Substitutions in an antibody Fv directed at a halobacterial DUF3006 protein

The site on this DUF3006 domain-containing protein from Halobacteria posed a problem of mixed chemistry. It consisted mostly of β-strands, with many acidic side chains and a few arginines interspersed among hydrophobic residues. A binder had to cover the nonpolar surface while finding partners for the charges and backbone groups that it shielded from water.

Target sequence: MAADGTFTGVVDRFEADRAVVLLEADGETIDEIVLDKDRLPEDGRHVDAVLTIELEDGGIQEIAYEADETESRSERAQRRFDSLSQRPPTSEDDSGST

Starting Fv, with heavy (HC) and light (LC) variable domains: VH: DVQLVESGGGLVQPGGSRKLSCAASGFPFSGFVMHWVRQAPEKGLEWVAYISRSGDKKYYADTVKGRFTISRDNPKNTLFLQMTSLRSEDTAMYYCARQSMIRDNGPGYMAVWGAGTTVTVSS VL: DIQLTQSPASLAVSLGQRVTISCRASESLDYGGFSALQWYQQKPGQPPKLLIYAADILKSGVPARFSGSGSGTDFSLNIHPVEEDDIAMYFCQQSKTLPLTFGGGTKLEIK

The predicted pose of the binder on its target:
């Protein structure tokens, strides 16, 4: 009853045959769970994989790999890195648009 | 920004009653099993009570069974512990704790704790 | 009820040394392919802080100098190298069956 719904998970790391997955609500990590690696879809068996986790009555009904969101998050992280590498401390373009 | 805040502690006489509250924020409260855990001064930790996500299943330590009632108000994100017939051995810091969200073939654990509220039972 | 026996009850070590704390359960803690055993750190005036769950999974954000091991009935928490910030009480806890139970605790001091 209580835990019906769809949640976002992100693969944080693997420890042997186990995957540690961070659960998100409203863009914030709210919990950490551990699963056997084999419960993940094959495409999502890597660090930073974004997952959709469907719960019914506290049990996992399905785990789906979100390839588009995984790529999107990776691209945003790369853009932040590239932006920092191209912004010297005194650049007016750093501050100009604001 | 996950937070639990207990309140309602204080000094009470033996045989008295007290209701503790635990206000939850920053997470979907109704999706989590909740616990009360206590710690007497200079002592170890003692589990007190368990409540299911919906509140339809409740379990108690033998030391409090029949005297304490755990409950929850999911729309208000609040956990409660109603204590009656209090004894000196009930003197402790009382913590509310959130169990991990998923128990499907994995172990449950309590990673989120409040700072606690003290109940002192003294004549 | 599952009893947990911790040892030692207290110890004092020098900075940089290795600490091993033992927890023995009165029955197996095997649960669904995992060990239902946690380790908590508690500093004075604070609630318990989860360090290790499922016997050997390090909680995110906990320093890598903490580690857990064991299965069945015998478990260990290892700290290496010990730092000043590690002065605390340490508790094991089982989550296989109700009532949930904790070990008696181990007090770690720096000498």
């Amino acid at each position: 009853m209580a835990a019906d719904g769809t949640f976002t998970g992100v693969v944080d790391r693997f420890e042997a045959d186990r995957a540690v997955v961070l659960l998100e609500a409203d863009g914030e990590t709210i919990d950490e769970i551990v699963l056997d690696k084999d419960r993940l879809p094959e495409d999502g068996r890597h660090v930073d994989a974004v997952l959709t986790i469907e719960l019914e009555d506290g049990g996992i009904q399905e785990i789906a790999y979100e390839a588009d969101e995984t790529e999107s998050r990776s691209e945003r992280a790369q853009r932040r890195f590239d932006s920092l590498s191209q912004r010297p401390p005194t650049s007016e373009d750093d501050s100009g648009s604001t | 920004d996950v937070q639990l805040v207990e309140s309602g502690g204080g000094l009470v006489q033996p045989g008295g009653s007290r209701k503790l509250s635990c206000a939850a924020s920053g997470f979907p409260f109704s999706g989590f099993v909740m616990h009360w855990v206590r710690q007497a001064p200079e002592k170890g930790l003692e589990w007190v009570a368990y409540i299911s996500r919906s509140g339809d299943k409740k379990y108690y330590a033998d030391t409090v069974k029949g005297r304490f009632t755990i409950s929850r108000d999911n729309p208000k994100n609040t956990l409660f512990l109603q204590m009656t017939s209090l004894r000196s051995e009930d003197t402790a810091m009382y913590y509310c704790a959130r169990q991990s969200m998923i128990r499907d073939n994995g172990p449950g654990y309590m990673a989120v704790w409040g700072a606690g509220t003290t109940v002192t039972v003294s004549s | 009820d599952i009893q947990l026996t911790q040892s030692p009850a207290s110890l004092a070590v020098s900075l940089g040394q290795r600490v091993t704390i033992s927890c023995r359960a009165s029955e197996s803690l095997d649960y669904g392919g995992f060990s239902a055993l946690q380790w908590y750190q508690q500093k004075p005036g604070q609630p318990p802080k989860l360090l290790i769950y499922a016997a050997d999974i390090l909680k995110s954000g906990v320093p890598a100098r903490f580690s857990g091991s064991g299965s069945g009935t015998d478990f260990s928490l290892n700290i290496h190298p010990v730092e000043e910030d590690d002065i605390a009480m340490y508790f094991c806890q089982q989550s296989k069956t109700l009532p949930l139970t904790f070990g008696g605790g181990t007090k770690l001091e720096i000498k």

All structures and binding changes described here were computed, and none was measured in the laboratory. Residues are numbered sequentially along each chain, not by an antibody scheme. Binder residues are labelled HC or LC, and unprefixed residues belong to the target. Each variant was compared with the parent, the best design up to that point.

HC G26S added a small polar side chain in CDR-H1, where the glycine had only grazed I30. The target was predicted to find this variant an essentially unchanged partner, and the parent was kept. The serine also grazed I30, apparently contributing little. Elsewhere, a hydrogen bond appeared between the backbones of HC R103 and G58, without evident benefit.

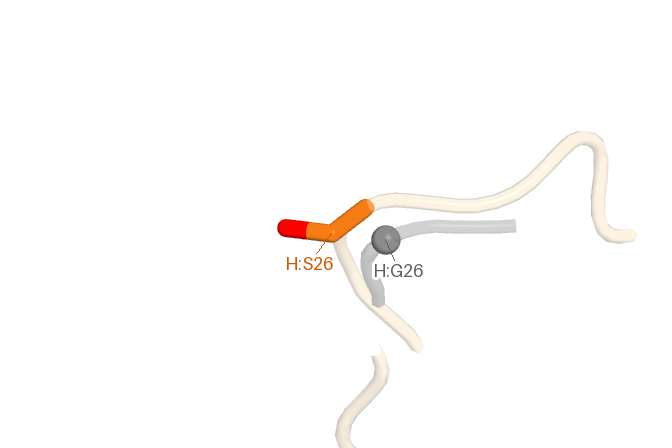
HC G26S, with the old side chain in gray and the new in orange; target residues, blue in these close-ups, are too distant to be drawn here. The close-ups each come from a single predicted structure, whose polar contacts are dashed; the discussion ignores those that don't recur across predictions.

HC S54N replaced a CDR-H2 serine that had no persistent contact with the target. The variant was predicted to bind about as well as the parent and was not retained. The asparagine likewise found no lasting partner, which probably explained the indifference. The backbone bond between HC R103 and G58 appeared again.

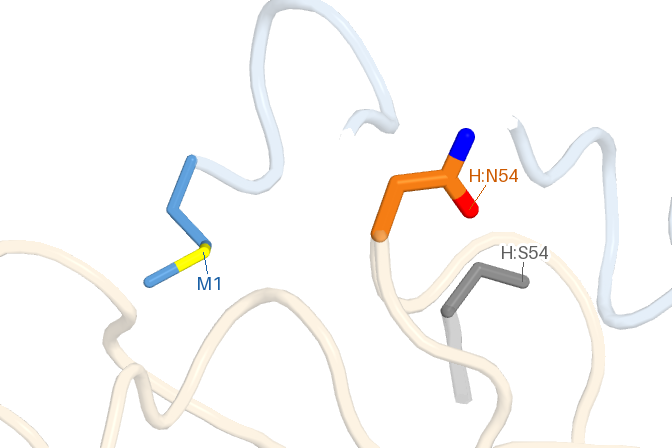
HC S54N, shown with target residue M1.

HC D104L removed a CDR-H3 carboxylate that formed a salt bridge with R39 and a hydrogen bond to the I60 backbone. The sequence containing it bound with roughly unchanged tightness in the prediction, so the parent stood. The leucine lay against I60, HC R53 came into contact with D57, and HC R103 again bonded to G58. These contacts may have offset the lost polar ones, or the salt bridge may have been worth little.

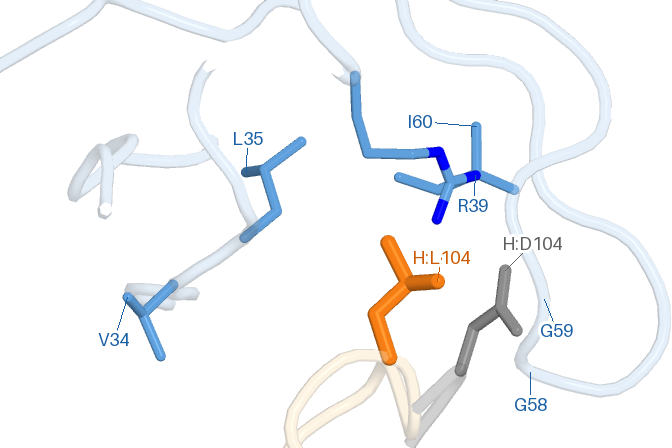
HC D104L, shown with target residues V34, L35, R39, G58, G59 and I60.

HC F27I exchanged a CDR-H1 aromatic ring, which rested on I30, for a branched aliphatic side chain. With this substitution, the Fv was expected to remain an equivalent partner, and the parent was kept. The isoleucine only brushed A25, D26 and I30. HC V2 lost its packing with I30, and HC R98 its salt bridge with D31, suggesting that neither was indispensable.

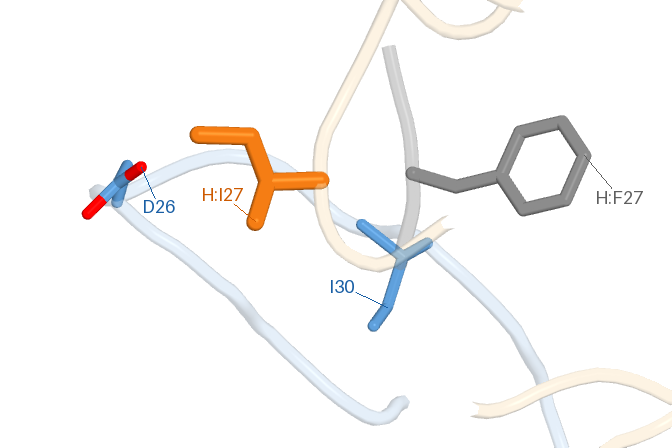
HC F27I, shown with target residues D26 and I30.

LC K59E reversed the charge of a CDR-L2 lysine that was salt-bridged to E32. This variant was predicted to bind the target less well and was discarded. The new glutamate sat close to E32, so the likely cause was the replacement of an attraction by a repulsion between carboxylates.

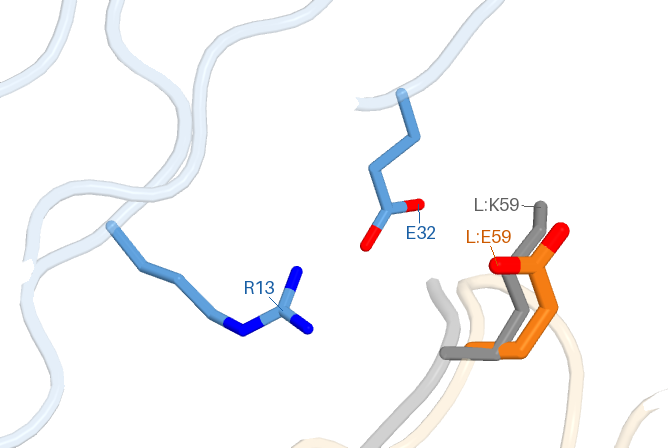
LC K59E, shown with target residues R13 and E32.

HC R98W replaced a CDR-H3 arginine that hydrogen-bonded to the I30 backbone and paired with D31. The resulting sequence bound more loosely in the model and was set aside. The tryptophan made only glancing contact with I30, and HC V2 lost its packing there, although HC S100 gained a hydrogen bond to D31 and HC R103 one to G58. Since HC F27I had lost the same salt bridge and HC V2 contact without penalty, the missing bond to the I30 backbone or the bulk of the indole may have mattered more.

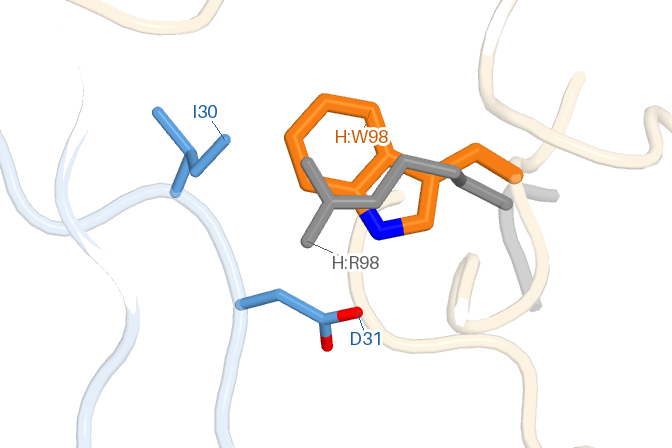
HC R98W, shown with target residues I30 and D31.

LC F34Y added a hydroxyl to a CDR-L1 ring that lay against R18 and V34. The target was predicted to find this Fv neither a tighter nor a looser partner, and the parent remained. The tyrosine kept the packing and hydrogen-bonded to both the backbone and side chain of D36. Those bonds may only have repaid the cost of displacing water from the polar groups.

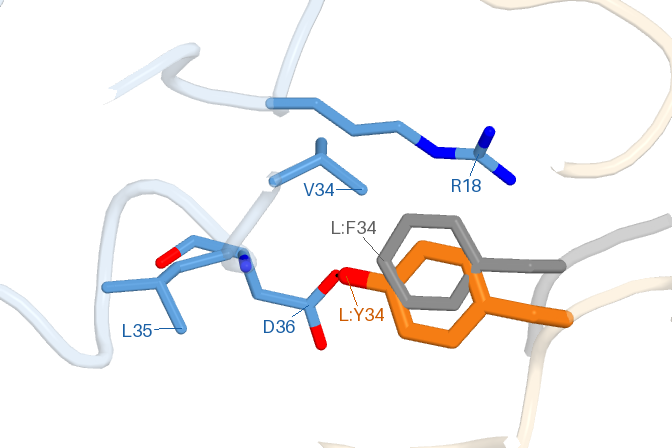
LC F34Y, shown with target residues R18, V34, L35 and D36.

HC S30L put a larger, nonpolar residue in place of a CDR-H1 serine that skimmed A2. Predicted binding was about the same, and the substitution was not kept. The leucine did pack against A2, but a small alanine near the target's N-terminus probably offered little surface to bury.

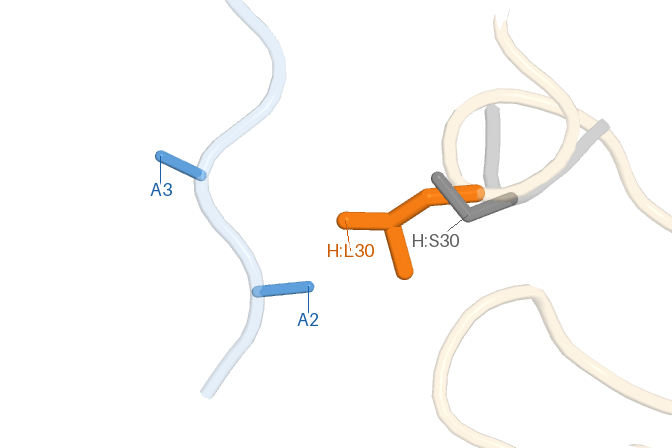
HC S30L, shown with target residues A2 and A3.

HC F27L tested another aliphatic replacement for the phenylalanine resting on I30. This sequence had about the same computed tightness as the parent, which was retained. The leucine kept only a light touch on I30. Together with HC F27I, it suggested that close aromatic packing was not required here.

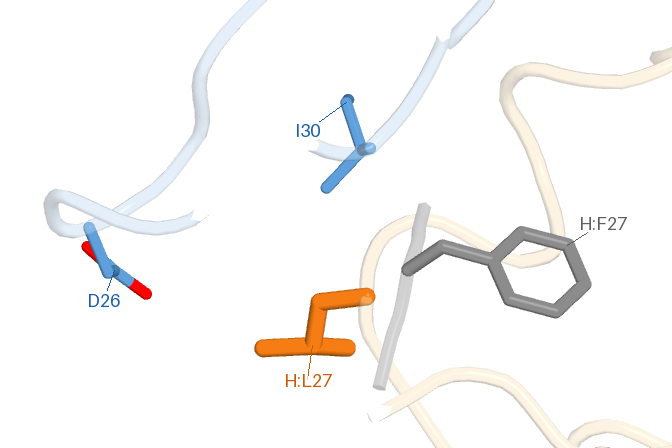
HC F27L, shown with target residues D26 and I30.

LC G33S gave a side chain to a CDR-L1 glycine whose backbone hydrogen-bonded to R18. With it, the target was predicted to gain a tighter partner, and the variant became the parent. The serine preserved the R18 bond and added a hydrogen bond to D36. A short hydroxyl group suits a nearby carboxylate, but LC F34Y had also reached D36 without benefit. The geometry of this bond, or reduced loop flexibility after the loss of glycine, may therefore have contributed.

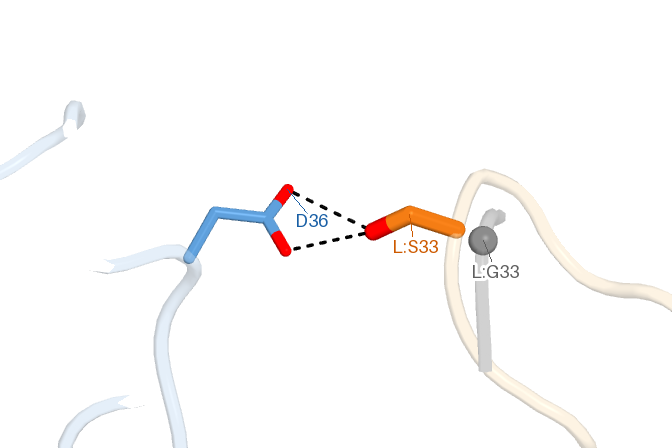
LC G33S, shown with target residue D36.

HC G31A added a methyl group in CDR-H1, where the glycine had lightly touched A2 and A3. The variant was predicted to bind better and became the parent, now carrying LC G33S + HC G31A. The alanine only grazed F7, too slight a contact to explain the gain. A less flexible loop was one possible reason.

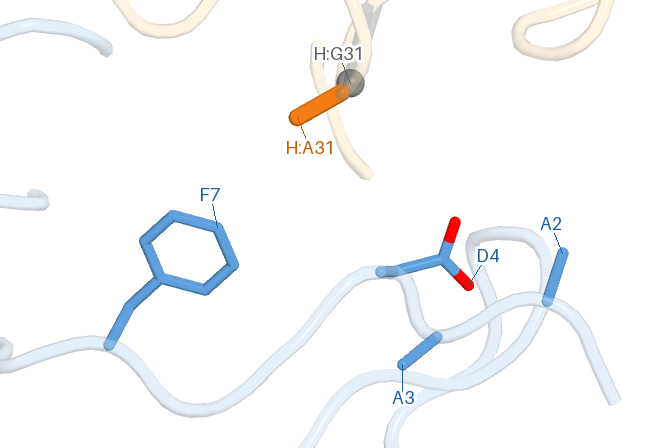
HC G31A, shown with target residues A2, A3, D4 and F7.

HC R53Q neutralized a CDR-H2 arginine that, in the current parent, formed a salt bridge with D57. The sequence containing it was computed to bind more loosely and was dropped. The glutamine merely brushed G58. Packing of HC R103 with G58 and of LC I57 with R18 was lost, as was the salt bridge between HC D104 and R39. The positive charge probably helped hold the target's acidic loop and, indirectly, the neighboring contacts.

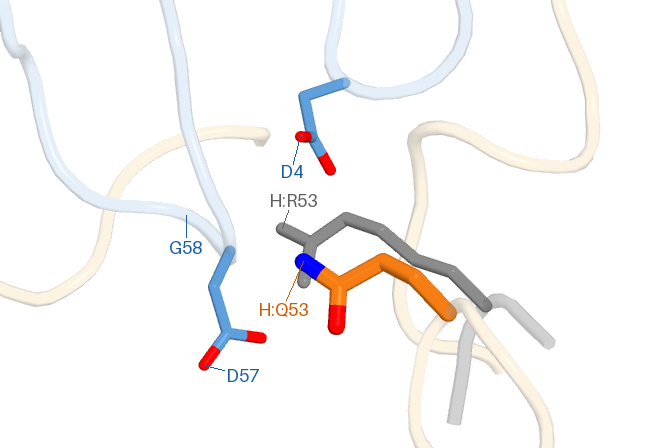
HC R53Q, shown with target residues D4, D57 and G58.

HC N105D placed a negative charge in CDR-H3, at an asparagine in marginal contact with V34. This Fv was expected to be a looser partner, so the parent was kept. The aspartate had no stable contact, and HC R103 lost its hydrogen bonds to the D57 and G58 backbones as well as its packing with G58. An unpaired carboxylate near an acidic surface may have shifted the loop.

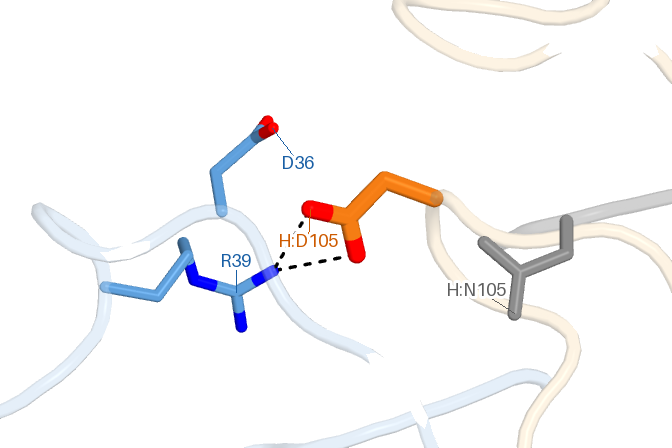
HC N105D, with the old binder laid onto the new pose, shown with target residues D36 and R39.

HC S100N enlarged a CDR-H3 serine that lay at the fringe of contact with D31, E32 and I33. The variant bound less well in the prediction and was not carried forward. The asparagine only skimmed D31 and E32, while the HC R53 salt bridge with D57 and the HC R103 backbone bond with G58 disappeared. The larger amide may have disturbed the seating of CDR-H3 while adding no bond of its own.

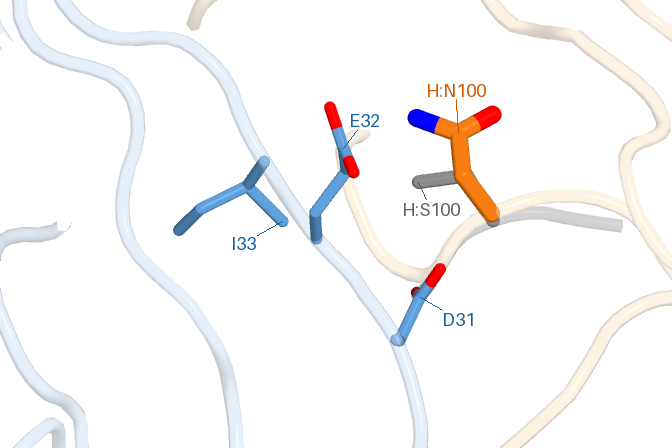
HC S100N, shown with target residues D31, E32 and I33.

LC Y53W replaced a framework tyrosine that hydrogen-bonded to E32 and lay across E32 and V34. The sequence containing it was predicted to bind far more loosely and was discarded. The tryptophan packed against I33 and V34 but no longer engaged E32, and LC I57 lost its packing with R18. New contacts of HC D1 with E28, LC D56 with R18 and LC K59 with E32 did not compensate. The position seemed to need the tyrosine's combination of a compact ring and a hydroxyl reaching E32.

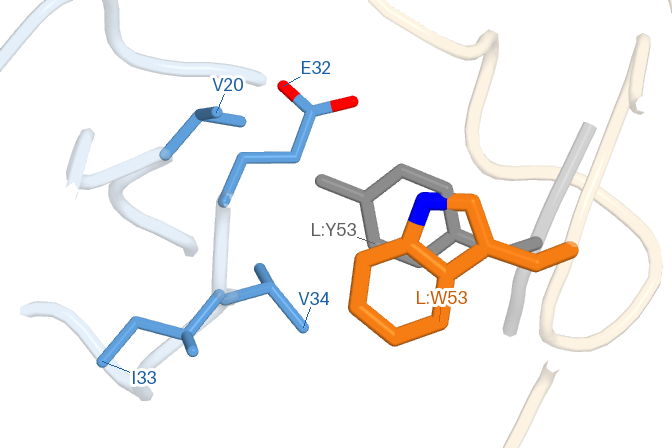
LC Y53W, shown with target residues V20, E32, I33 and V34.

The best design overall was LC G33S + HC G31A. It was predicted to bind far better than the starting Fv, with moderate confidence in the modelled interface.

Final sequence: VH: DVQLVESGGGLVQPGGSRKLSCAASGFPFSAFVMHWVRQAPEKGLEWVAYISRSGDKKYYADTVKGRFTISRDNPKNTLFLQMTSLRSEDTAMYYCARQSMIRDNGPGYMAVWGAGTTVTVSS VL: DIQLTQSPASLAVSLGQRVTISCRASESLDYGSFSALQWYQQKPGQPPKLLIYAADILKSGVPARFSGSGSGTDFSLNIHPVEEDDIAMYFCQQSKTLPLTFGGGTKLEIK

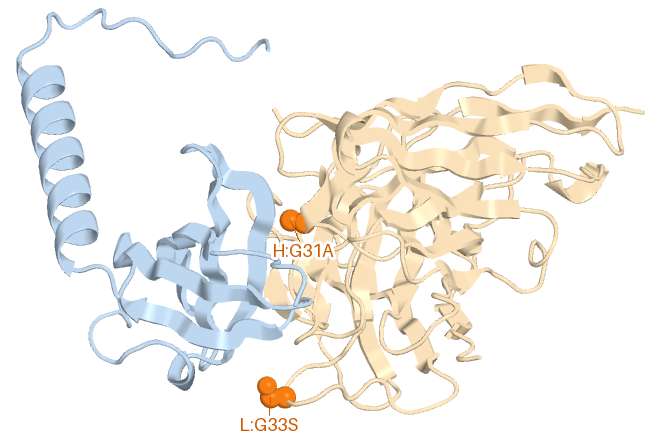
The final complex, with the target in pale blue, the binder in pale orange and the side chains that differ from the start as orange spheres.

Overall, the predictions favored a binder that met the exposed chemistry of the I30 to D36 strand with complementary groups. They favored tyrosine at LC 53 and a positive charge at LC 59 for E32, arginine at HC 98 for the I30 backbone and D31, and arginine at HC 53 for D57. Small side chains were preferred to glycine at LC 33, where serine reached D36, and at HC 31, where alanine sufficed. HC M101 and HC I102 covered the hydrophobic patch of F7, L23, I33, L55 and I60, although neither was varied. The substitutions tried at HC 26, 27, 30, 54 and 104 and at LC 34 were tolerated without gain. The predictions disfavored added negative charge at LC 59 or HC 105, loss of the positive charge at HC 53, a larger residue at HC 100, and tryptophan in place of the hydrogen-bonding side chains at HC 98 and especially LC 53.